# Binder mutations against a Holdemanella Fic family protein

A phenylalanine, set beside a proline in a loop, marked one edge of the site on this Fic family protein from Holdemanella. The starting design was a 91-residue minibinder. All structures and binding changes described here were computed, and none was observed experimentally.

Target sequence: MINPFKTTKPADVETELDALLEKFQNKGVLSFEDIVEFHVCFERIHPFGDGNGRTGRMILFKQCLQNSHIPFVLLDRDRAFYLRGLKEWDFERNYLIDTLLTQQDIYASVCEQFDIFKDFGQKELSKNKIVDKND

Starting binder: GFLDDDDPPAAKVFKFLTDNPIRVKDFSDPQRKRIVELLKEAADTVKDPKEKKELEDMAERFAKGSPDVVISIEALYLIPQYSLEQKMYRQ

Predicted starting complex, target first:
Amino acid sequence: MINPFKTTKPADVETELDALLEKFQNKGVLSFEDIVEFHVCFERIHPFGDGNGRTGRMILFKQCLQNSHIPFVLLDRDRAFYLRGLKEWDFERNYLIDTLLTQQDIYASVCEQFDIFKDFGQKELSKNKIVDKND
Amino acid sequence: GFLDDDDPPAAKVFKFLTDNPIRVKDFSDPQRKRIVELLKEAADTVKDPKEKKELEDMAERFAKGSPDVVISIEALYLIPQYSLEQKMYRQ
């Protein structure tokens, strides 16, 4: 089971990928929901014959690090919840978001080596004094 | 990483993934020292020769590289993957 939803037609992949990358490249600091939205869109575009899942999760990991969110890896035991969350995104965003927040909690609780990654983006923001004020 | 750069979608994603890179200088000295330890531990555990070499090369870059050396996201991603799998396996 590689993909629980319809994917972008091959002829449309480059156009949709360009739009996705452009939307998020200039957005500034990404919320966790922004990062999950990117991930869902990427997996739906499904731009490669193989490696879409791993590549999407690596981008997710990088975006978490650079936007001051705890990164995580997907456990095999929770893969079914993740795939359902991808399938149901249009109807129930919170299913996937809550699933991934649980992965963050598990990661934080069992992986002491993560200390070196937490606050990574926070240090860079403090150094540059770039603060995104309220609207 | 493993993406084919002759394929236009792969080239776009590779560029997106490598834009705004993480560099050695983005880590404090204590963080670098701990990362080197973790990379070496992961390299001793990994069975895939390609992943093992990537982890060893990155450990050397953190230990001896200049501040501007770009860090592979794949290598950083592998550290928590192996650490978390080992802890869950021991439960």

Each mutant was built on and compared with the current lead, initially the starting design.

## Phe2 to Thr, Lys12 to Tyr, Ile35 to Trp

This mutant was predicted to associate far less readily than the current lead. Phe2, in the opening loop, had rested on target Arg54 and Met58. Lys12 in helix 1 had formed a salt bridge with target Asp18, and Ile35 in helix 2 had touched target Ile116. No reliable pose emerged, and no single mutation could be blamed.

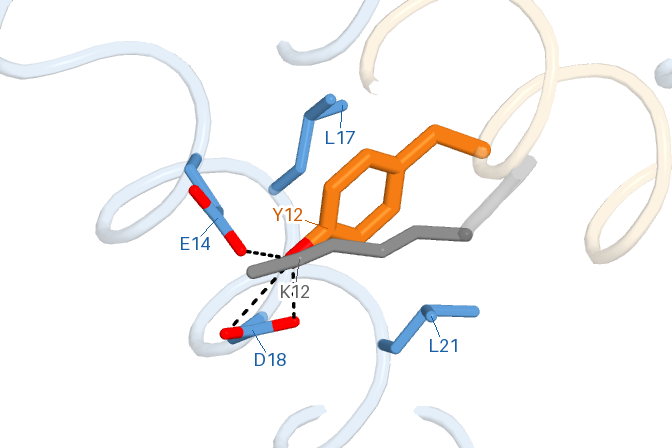
Binder Lys12 to Tyr near target Leu17 and Asp18, with the old side chain gray, the new one orange and target residues blue. Dashes in these pictures mark polar contacts in a single prediction; a bond that most other predictions lack is treated as absent in the text.

## Val13 to Tyr, Leu17 to Tyr, Pro80 to Ile

Carrying these mutations, the binder was expected to bind much more weakly. In helix 1, Val13 had nestled against target Leu17, Phe42 and Phe48, and binder Leu17 against target Ile59. Pro80 in helix 4 had met target Phe61 and Tyr107. All the replacements were larger, so crowding may explain the uncertain pose.

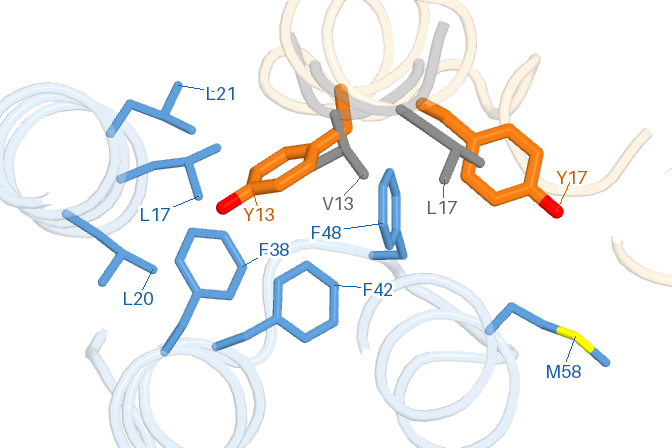
Binder Val13 to Tyr and Leu17 to Tyr near target Phe42, Phe48 and Met58.

## Phe16 to Tyr

Phe16 to Tyr was a predicted downgrade to binding. This helix 1 ring kept target Leu21 and Phe38 and added Ile59, with hydrogen bonds to Lys62 and Gln63. However, binder Gln31 and Lys87 lost hydrogen bonds to the target backbone. Accommodating a hydroxyl in greasy surroundings may have cost more than it returned.

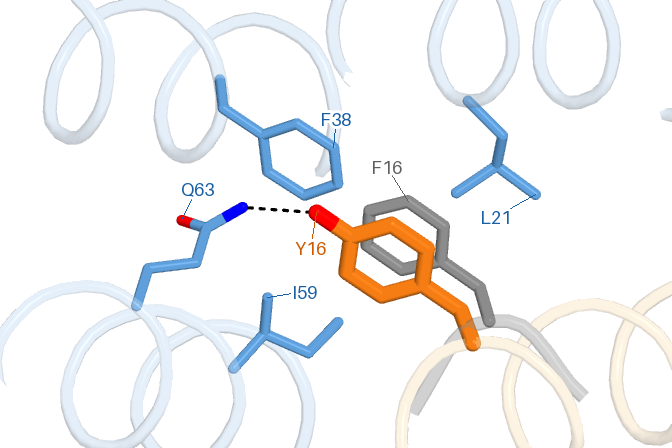
Binder Phe16 to Tyr among target Leu21, Phe38, Ile59 and Gln63.

## Phe27 to Tyr

The model returned severely impaired binding for Phe27 to Tyr. This loop residue had lain against target Phe120. Adding only a hydroxyl left no credible pose, suggesting little tolerance for extra length or polarity.

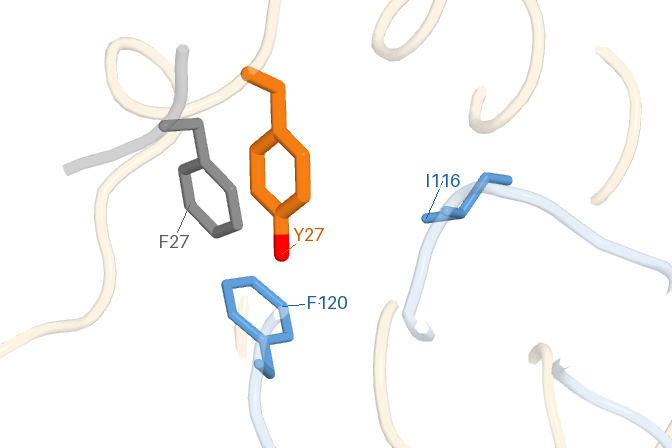
Binder Phe27 to Tyr beside target Ile116 and Phe120.

## Met88 to Leu

The Met88 to Leu mutant was predicted to associate about as readily as the current lead and was not kept. Late in helix 4, either side chain touched target Leu75, consistent with one medium-sized hydrophobe standing in for another.

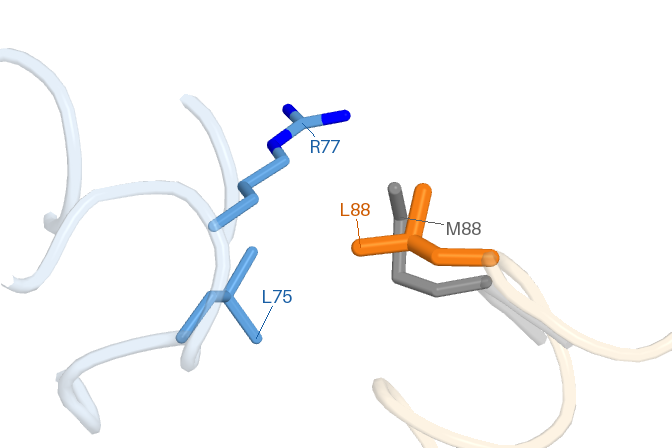
Binder Met88 to Leu near target Leu75 and Arg77.

## Phe2 to Tyr, Val13 to Ala

With this pair, the binder was expected to be far weaker, and its placement was uncertain. Alanine may have left a gap where Val13 met target Leu17, Phe42 and Phe48. The hydroxyl added to Phe2, near target Arg54 and Met58, could also have contributed.

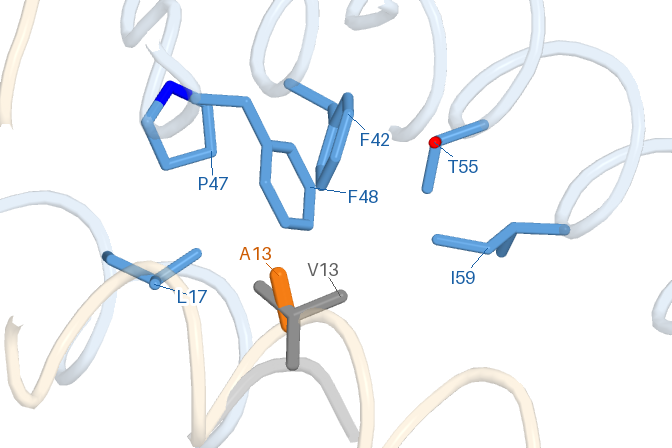
Binder Val13 to Ala facing target Leu17, Phe42 and Phe48.

## Phe16 to His, Glu51 to Val, Leu76 to Met

These mutations amounted to a large downgrade in predicted binding, with no dependable pose. Glu51 in helix 3 had lacked a steady target partner, while Leu76 in helix 4 had touched target Phe117. A polar histidine facing target Leu21 and Phe38 was a plausible but unisolated cause.

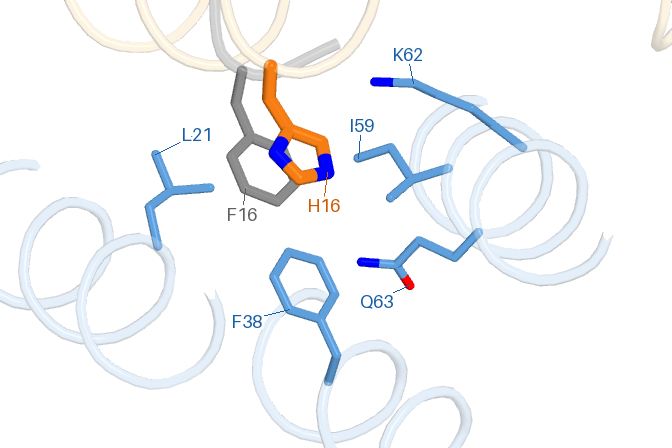
Binder Phe16 to His near target Leu21, Phe38 and Ile59.

## Glu51 to Asp, Leu76 to Phe, Leu84 to Met

Modelled binding was impaired for this combination. Asp51 still had no regular partner. In helix 4, Phe76 added target Leu65 to Phe117, and Met84 added target Val73 and Tyr107 to Leu75 and Val110. Binder Asp26 lost target Phe120, but the contacts did not clearly explain the decline.

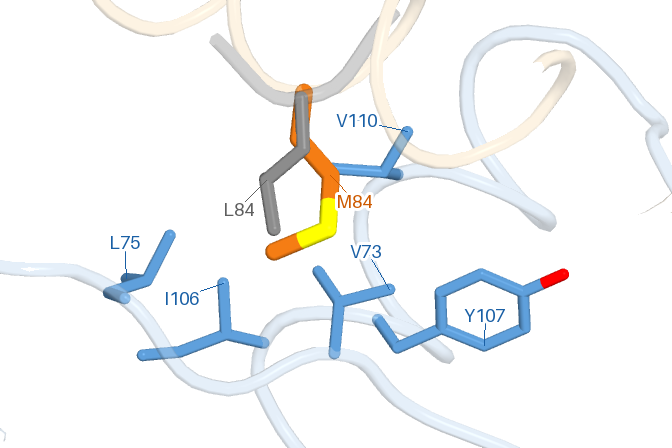
Binder Leu84 to Met among target Val73, Leu75, Tyr107 and Val110.

## Lys12 to Glu

The Lys12 to Glu mutant was predicted to associate much less readily and could not be placed reliably. Lysine had packed against target Leu17 and paired with Asp18. Reversing its charge removed that pairing and probably introduced repulsion from target Glu14 and Asp18.

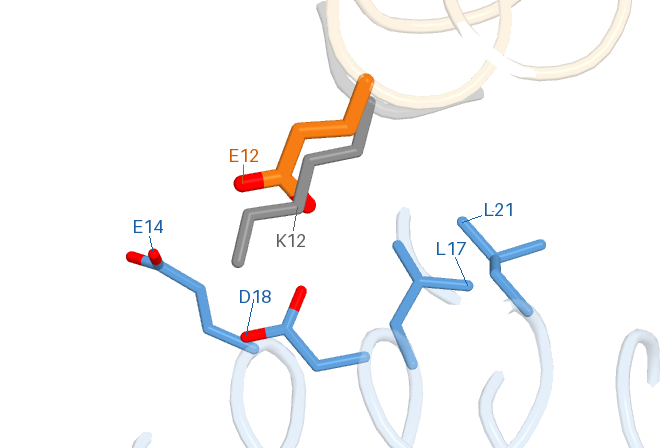
Binder Lys12 to Glu, laid onto the earlier design's pose, near target Glu14 and Asp18.

## Lys12 to Phe, Ser28 to Asp, Leu78 to Val

Carrying these mutations, the binder was again expected to be much weaker, with an unresolved pose. Neither loop residue Ser28 nor Leu78 in helix 4 had held a steady target contact. Like tyrosine and glutamate, phenylalanine could not form the salt bridge to target Asp18, a likely shared cause.

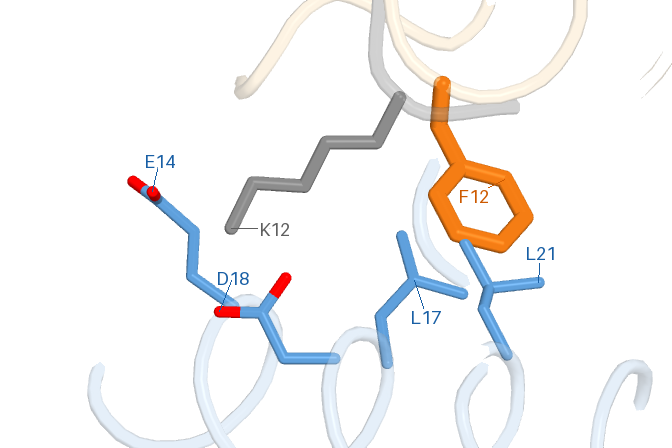
Binder Lys12 to Phe, laid onto the earlier design's pose, near target Leu17 and Asp18.

## Phe16 to Glu

Phe16 to Glu was a steep predicted downgrade that left the pose in doubt. It replaced the ring against target Leu21 and Phe38 with a charge. Together with the tyrosine and histidine results, this suggested a patch that disfavored polar groups.

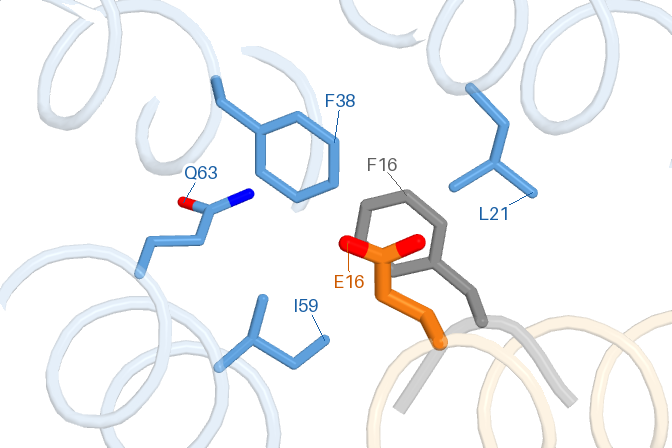
Binder Phe16 to Glu near target Leu21 and Phe38.

## Phe27 to Leu

For Phe27 to Leu, the model gave greatly impaired binding and no trustworthy pose. Leucine kept the hydrophobicity but lost the flat ring against target Phe120. Since tyrosine also fared badly, phenylalanine's exact shape appeared to matter, whether for that contact or for organizing the binder loop.

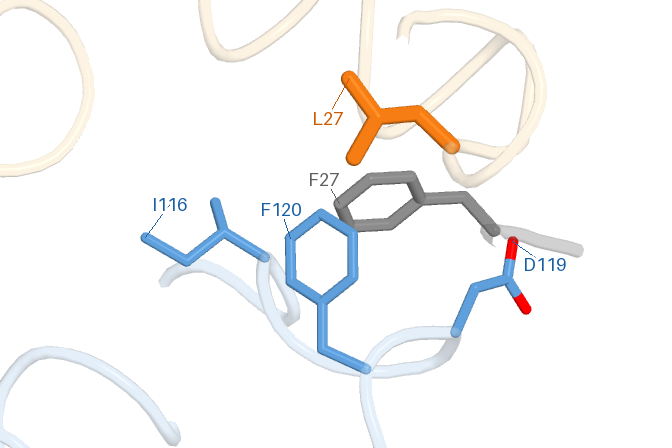
Binder Phe27 to Leu near target Ile116, Asp119 and Phe120.

## Pro80 to Ala

The Pro80 to Ala mutant was predicted to associate far more readily and became the current lead. Alanine retained target Phe61 and Tyr107. Binder Ser83 gained a hydrogen bond to target Tyr107, and binder Arg34 and Leu38 engaged target Phe114, although some other contacts lapsed.

Proline lacks the backbone hydrogen that a helix uses for bonding, so alanine probably let helix 4 settle better. Unlike the isoleucine tried earlier, it did so without adding bulk.

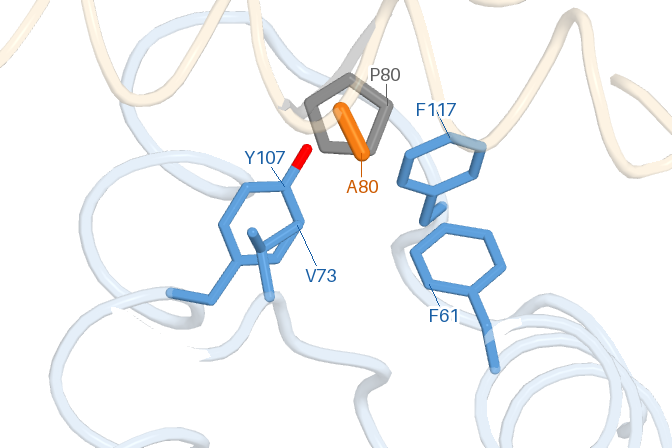
Binder Pro80 to Ala facing target Phe61 and Tyr107.

## Leu38 to Ala, Leu76 to Gly

With both side chains trimmed, the binder was expected to be far weaker and had no convincing pose. Leu38 in helix 2 had covered target Phe114 and Ile116, and Leu76 had met target Phe117. Lost hydrophobic packing, or glycine loosening helix 4, could account for this.

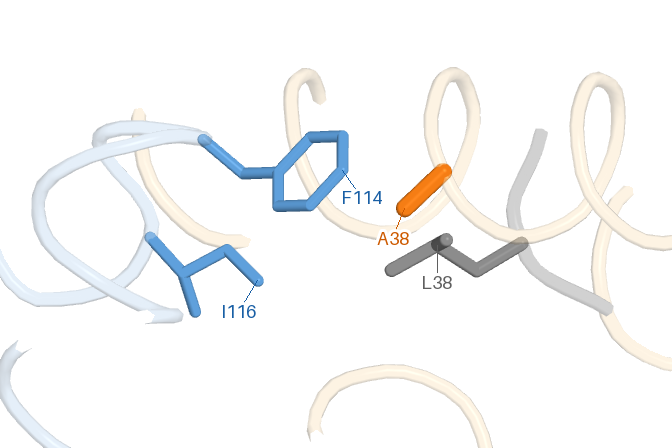
Binder Leu38 to Ala near target Phe114 and Ile116.

## Leu3 to Ala, Glu74 to Met, Tyr77 to Glu

This set was a major downgrade to predicted binding. Ala3, in the opening loop, lost target Phe48, and Met74 in helix 4 lost target Met58. Tyr77, also in helix 4, had spanned target Arg57, Met58, Phe61 and Val73, whereas glutamate kept only Phe61. The combined loss of packing was the likely cause.

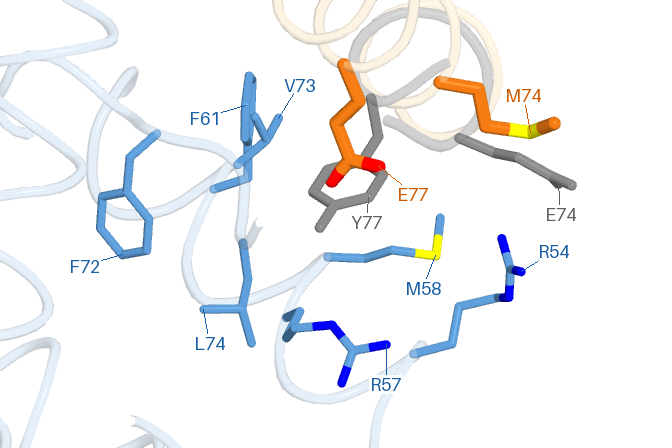
Binder Tyr77 to Glu and Glu74 to Met near target Arg57, Met58 and Phe61.

## Leu17 to Ile

Modelled binding was essentially unaltered by Leu17 to Ile, and the current lead stayed. Isoleucine preserved the contact with target Ile59 and the backbone hydrogen bond to Lys62. Its added packing against target Lys62 brought no evident advantage.

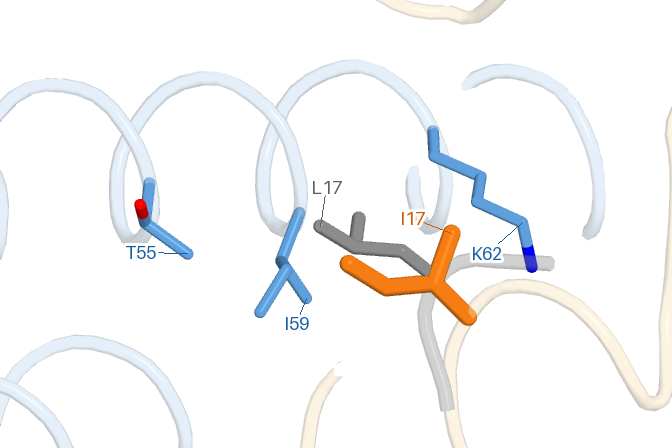
Binder Leu17 to Ile beside target Thr55, Ile59 and Lys62.

## Tyr77 to Trp, Arg90 to Ala

This mutant was predicted to associate less readily. Trp77 kept target Met58, Phe61 and Val73 but exchanged Arg57 for Arg54. Arg90, at the end of helix 4, had only grazed target Gln113, and alanine lost that contact. Binder Phe2, Pro9 and Ala10 also shed contacts, so the larger ring may have shifted the binder.

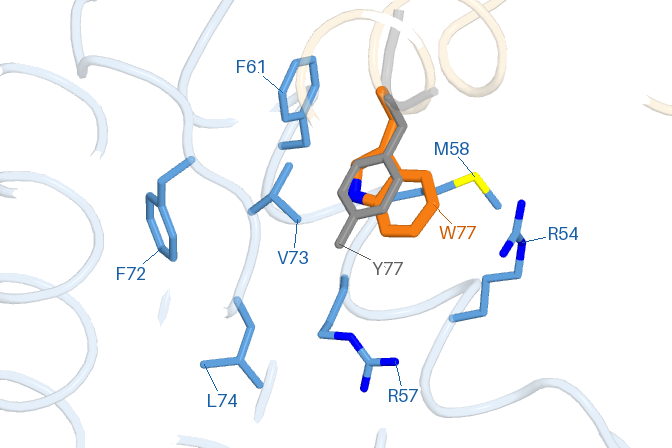
Binder Tyr77 to Trp among target Arg54, Met58, Phe61 and Val73.

## Gln31 to Glu, Gln81 to Glu

Carrying both glutamates, the binder was expected to bind more strongly, and it became the current lead. Glu31 in helix 2 kept glutamine's hydrogen bond to the backbone of target Lys118, added one to that of Asp119, and touched Ile116. Glu81 in helix 4 retained target Val73 and gained a salt bridge with Arg54. Carboxylates suit both backbone NH groups and arginine, so either mutation could have helped.

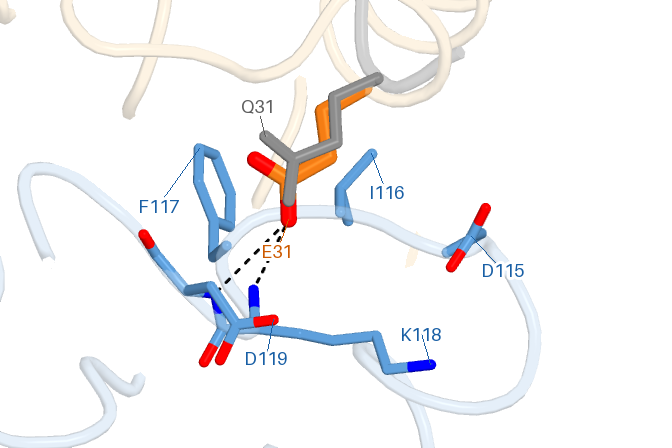
Binder Gln31 to Glu beside the target loop from Asp115 to Asp119.

## Arg34 to Asn, Tyr77 to Phe, Lys87 to Tyr

These mutations together were a predicted upgrade and were kept. Asn34 in helix 2 maintained arginine's hydrogen bond to the backbone of target Phe114 and added one to that of Asp115. Phe77 preserved all of tyrosine's partners, suggesting that the hydroxyl was dispensable.

Tyr87 in helix 4 packed against target Ser109, Val110 and Gln113 as lysine had, without the hydrogen bond to Gln113. The gain came despite Glu31 lying near the like charge of target Asp115, and no mutation could be credited alone.

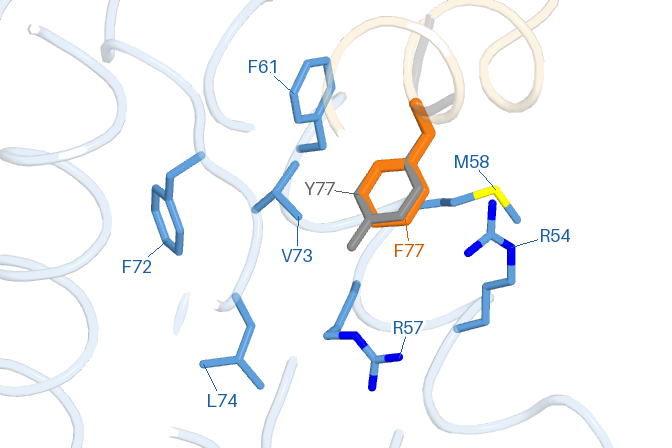
Binder Tyr77 to Phe among target Arg54, Arg57, Met58, Phe61 and Val73.

## The resulting design and the target's preferences

The best design combined Pro80 to Ala, Gln31 to Glu, Gln81 to Glu, Arg34 to Asn, Tyr77 to Phe and Lys87 to Tyr. Its predicted binding was far better than the starting design's, and its interface was modelled with confidence.

Final binder: GFLDDDDPPAAKVFKFLTDNPIRVKDFSDPERKNIVELLKEAADTVKDPKEKKELEDMAERFAKGSPDVVISIEALFLIAEYSLEQYMYRQ

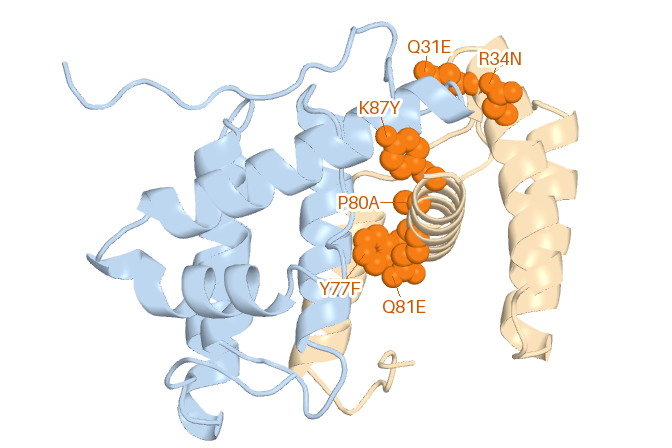
The whole final complex, with the target pale blue, the binder pale orange and side chains that differ from the start as orange spheres.

The predictions most clearly favored lysine at binder position 12 for target Asp18, phenylalanine at 16 for target Leu21 and Phe38, phenylalanine at 27 for target Phe120, and a small helix-forming residue at 80 for target Phe61 and Tyr107. Leucine and isoleucine served equally at 17, as did methionine and leucine at 88.

Evidence from combined mutations was less direct. It favored compact hydrophobes at binder positions 13, 38 and 76, and a phenylalanine-sized ring at 77 over target Met58 and Phe61. It also supported glutamate at 81 for target Arg54, and polar side chains at 31 and 34 for the target backbone from Phe114 to Asp119.

The predictions argued against losing the positive charge at binder position 12, adding polarity at 16, altering the ring at 27 or keeping proline at 80. They also gave reason to avoid trimming hydrophobic contacts or enlarging side chains merely to touch more of the target.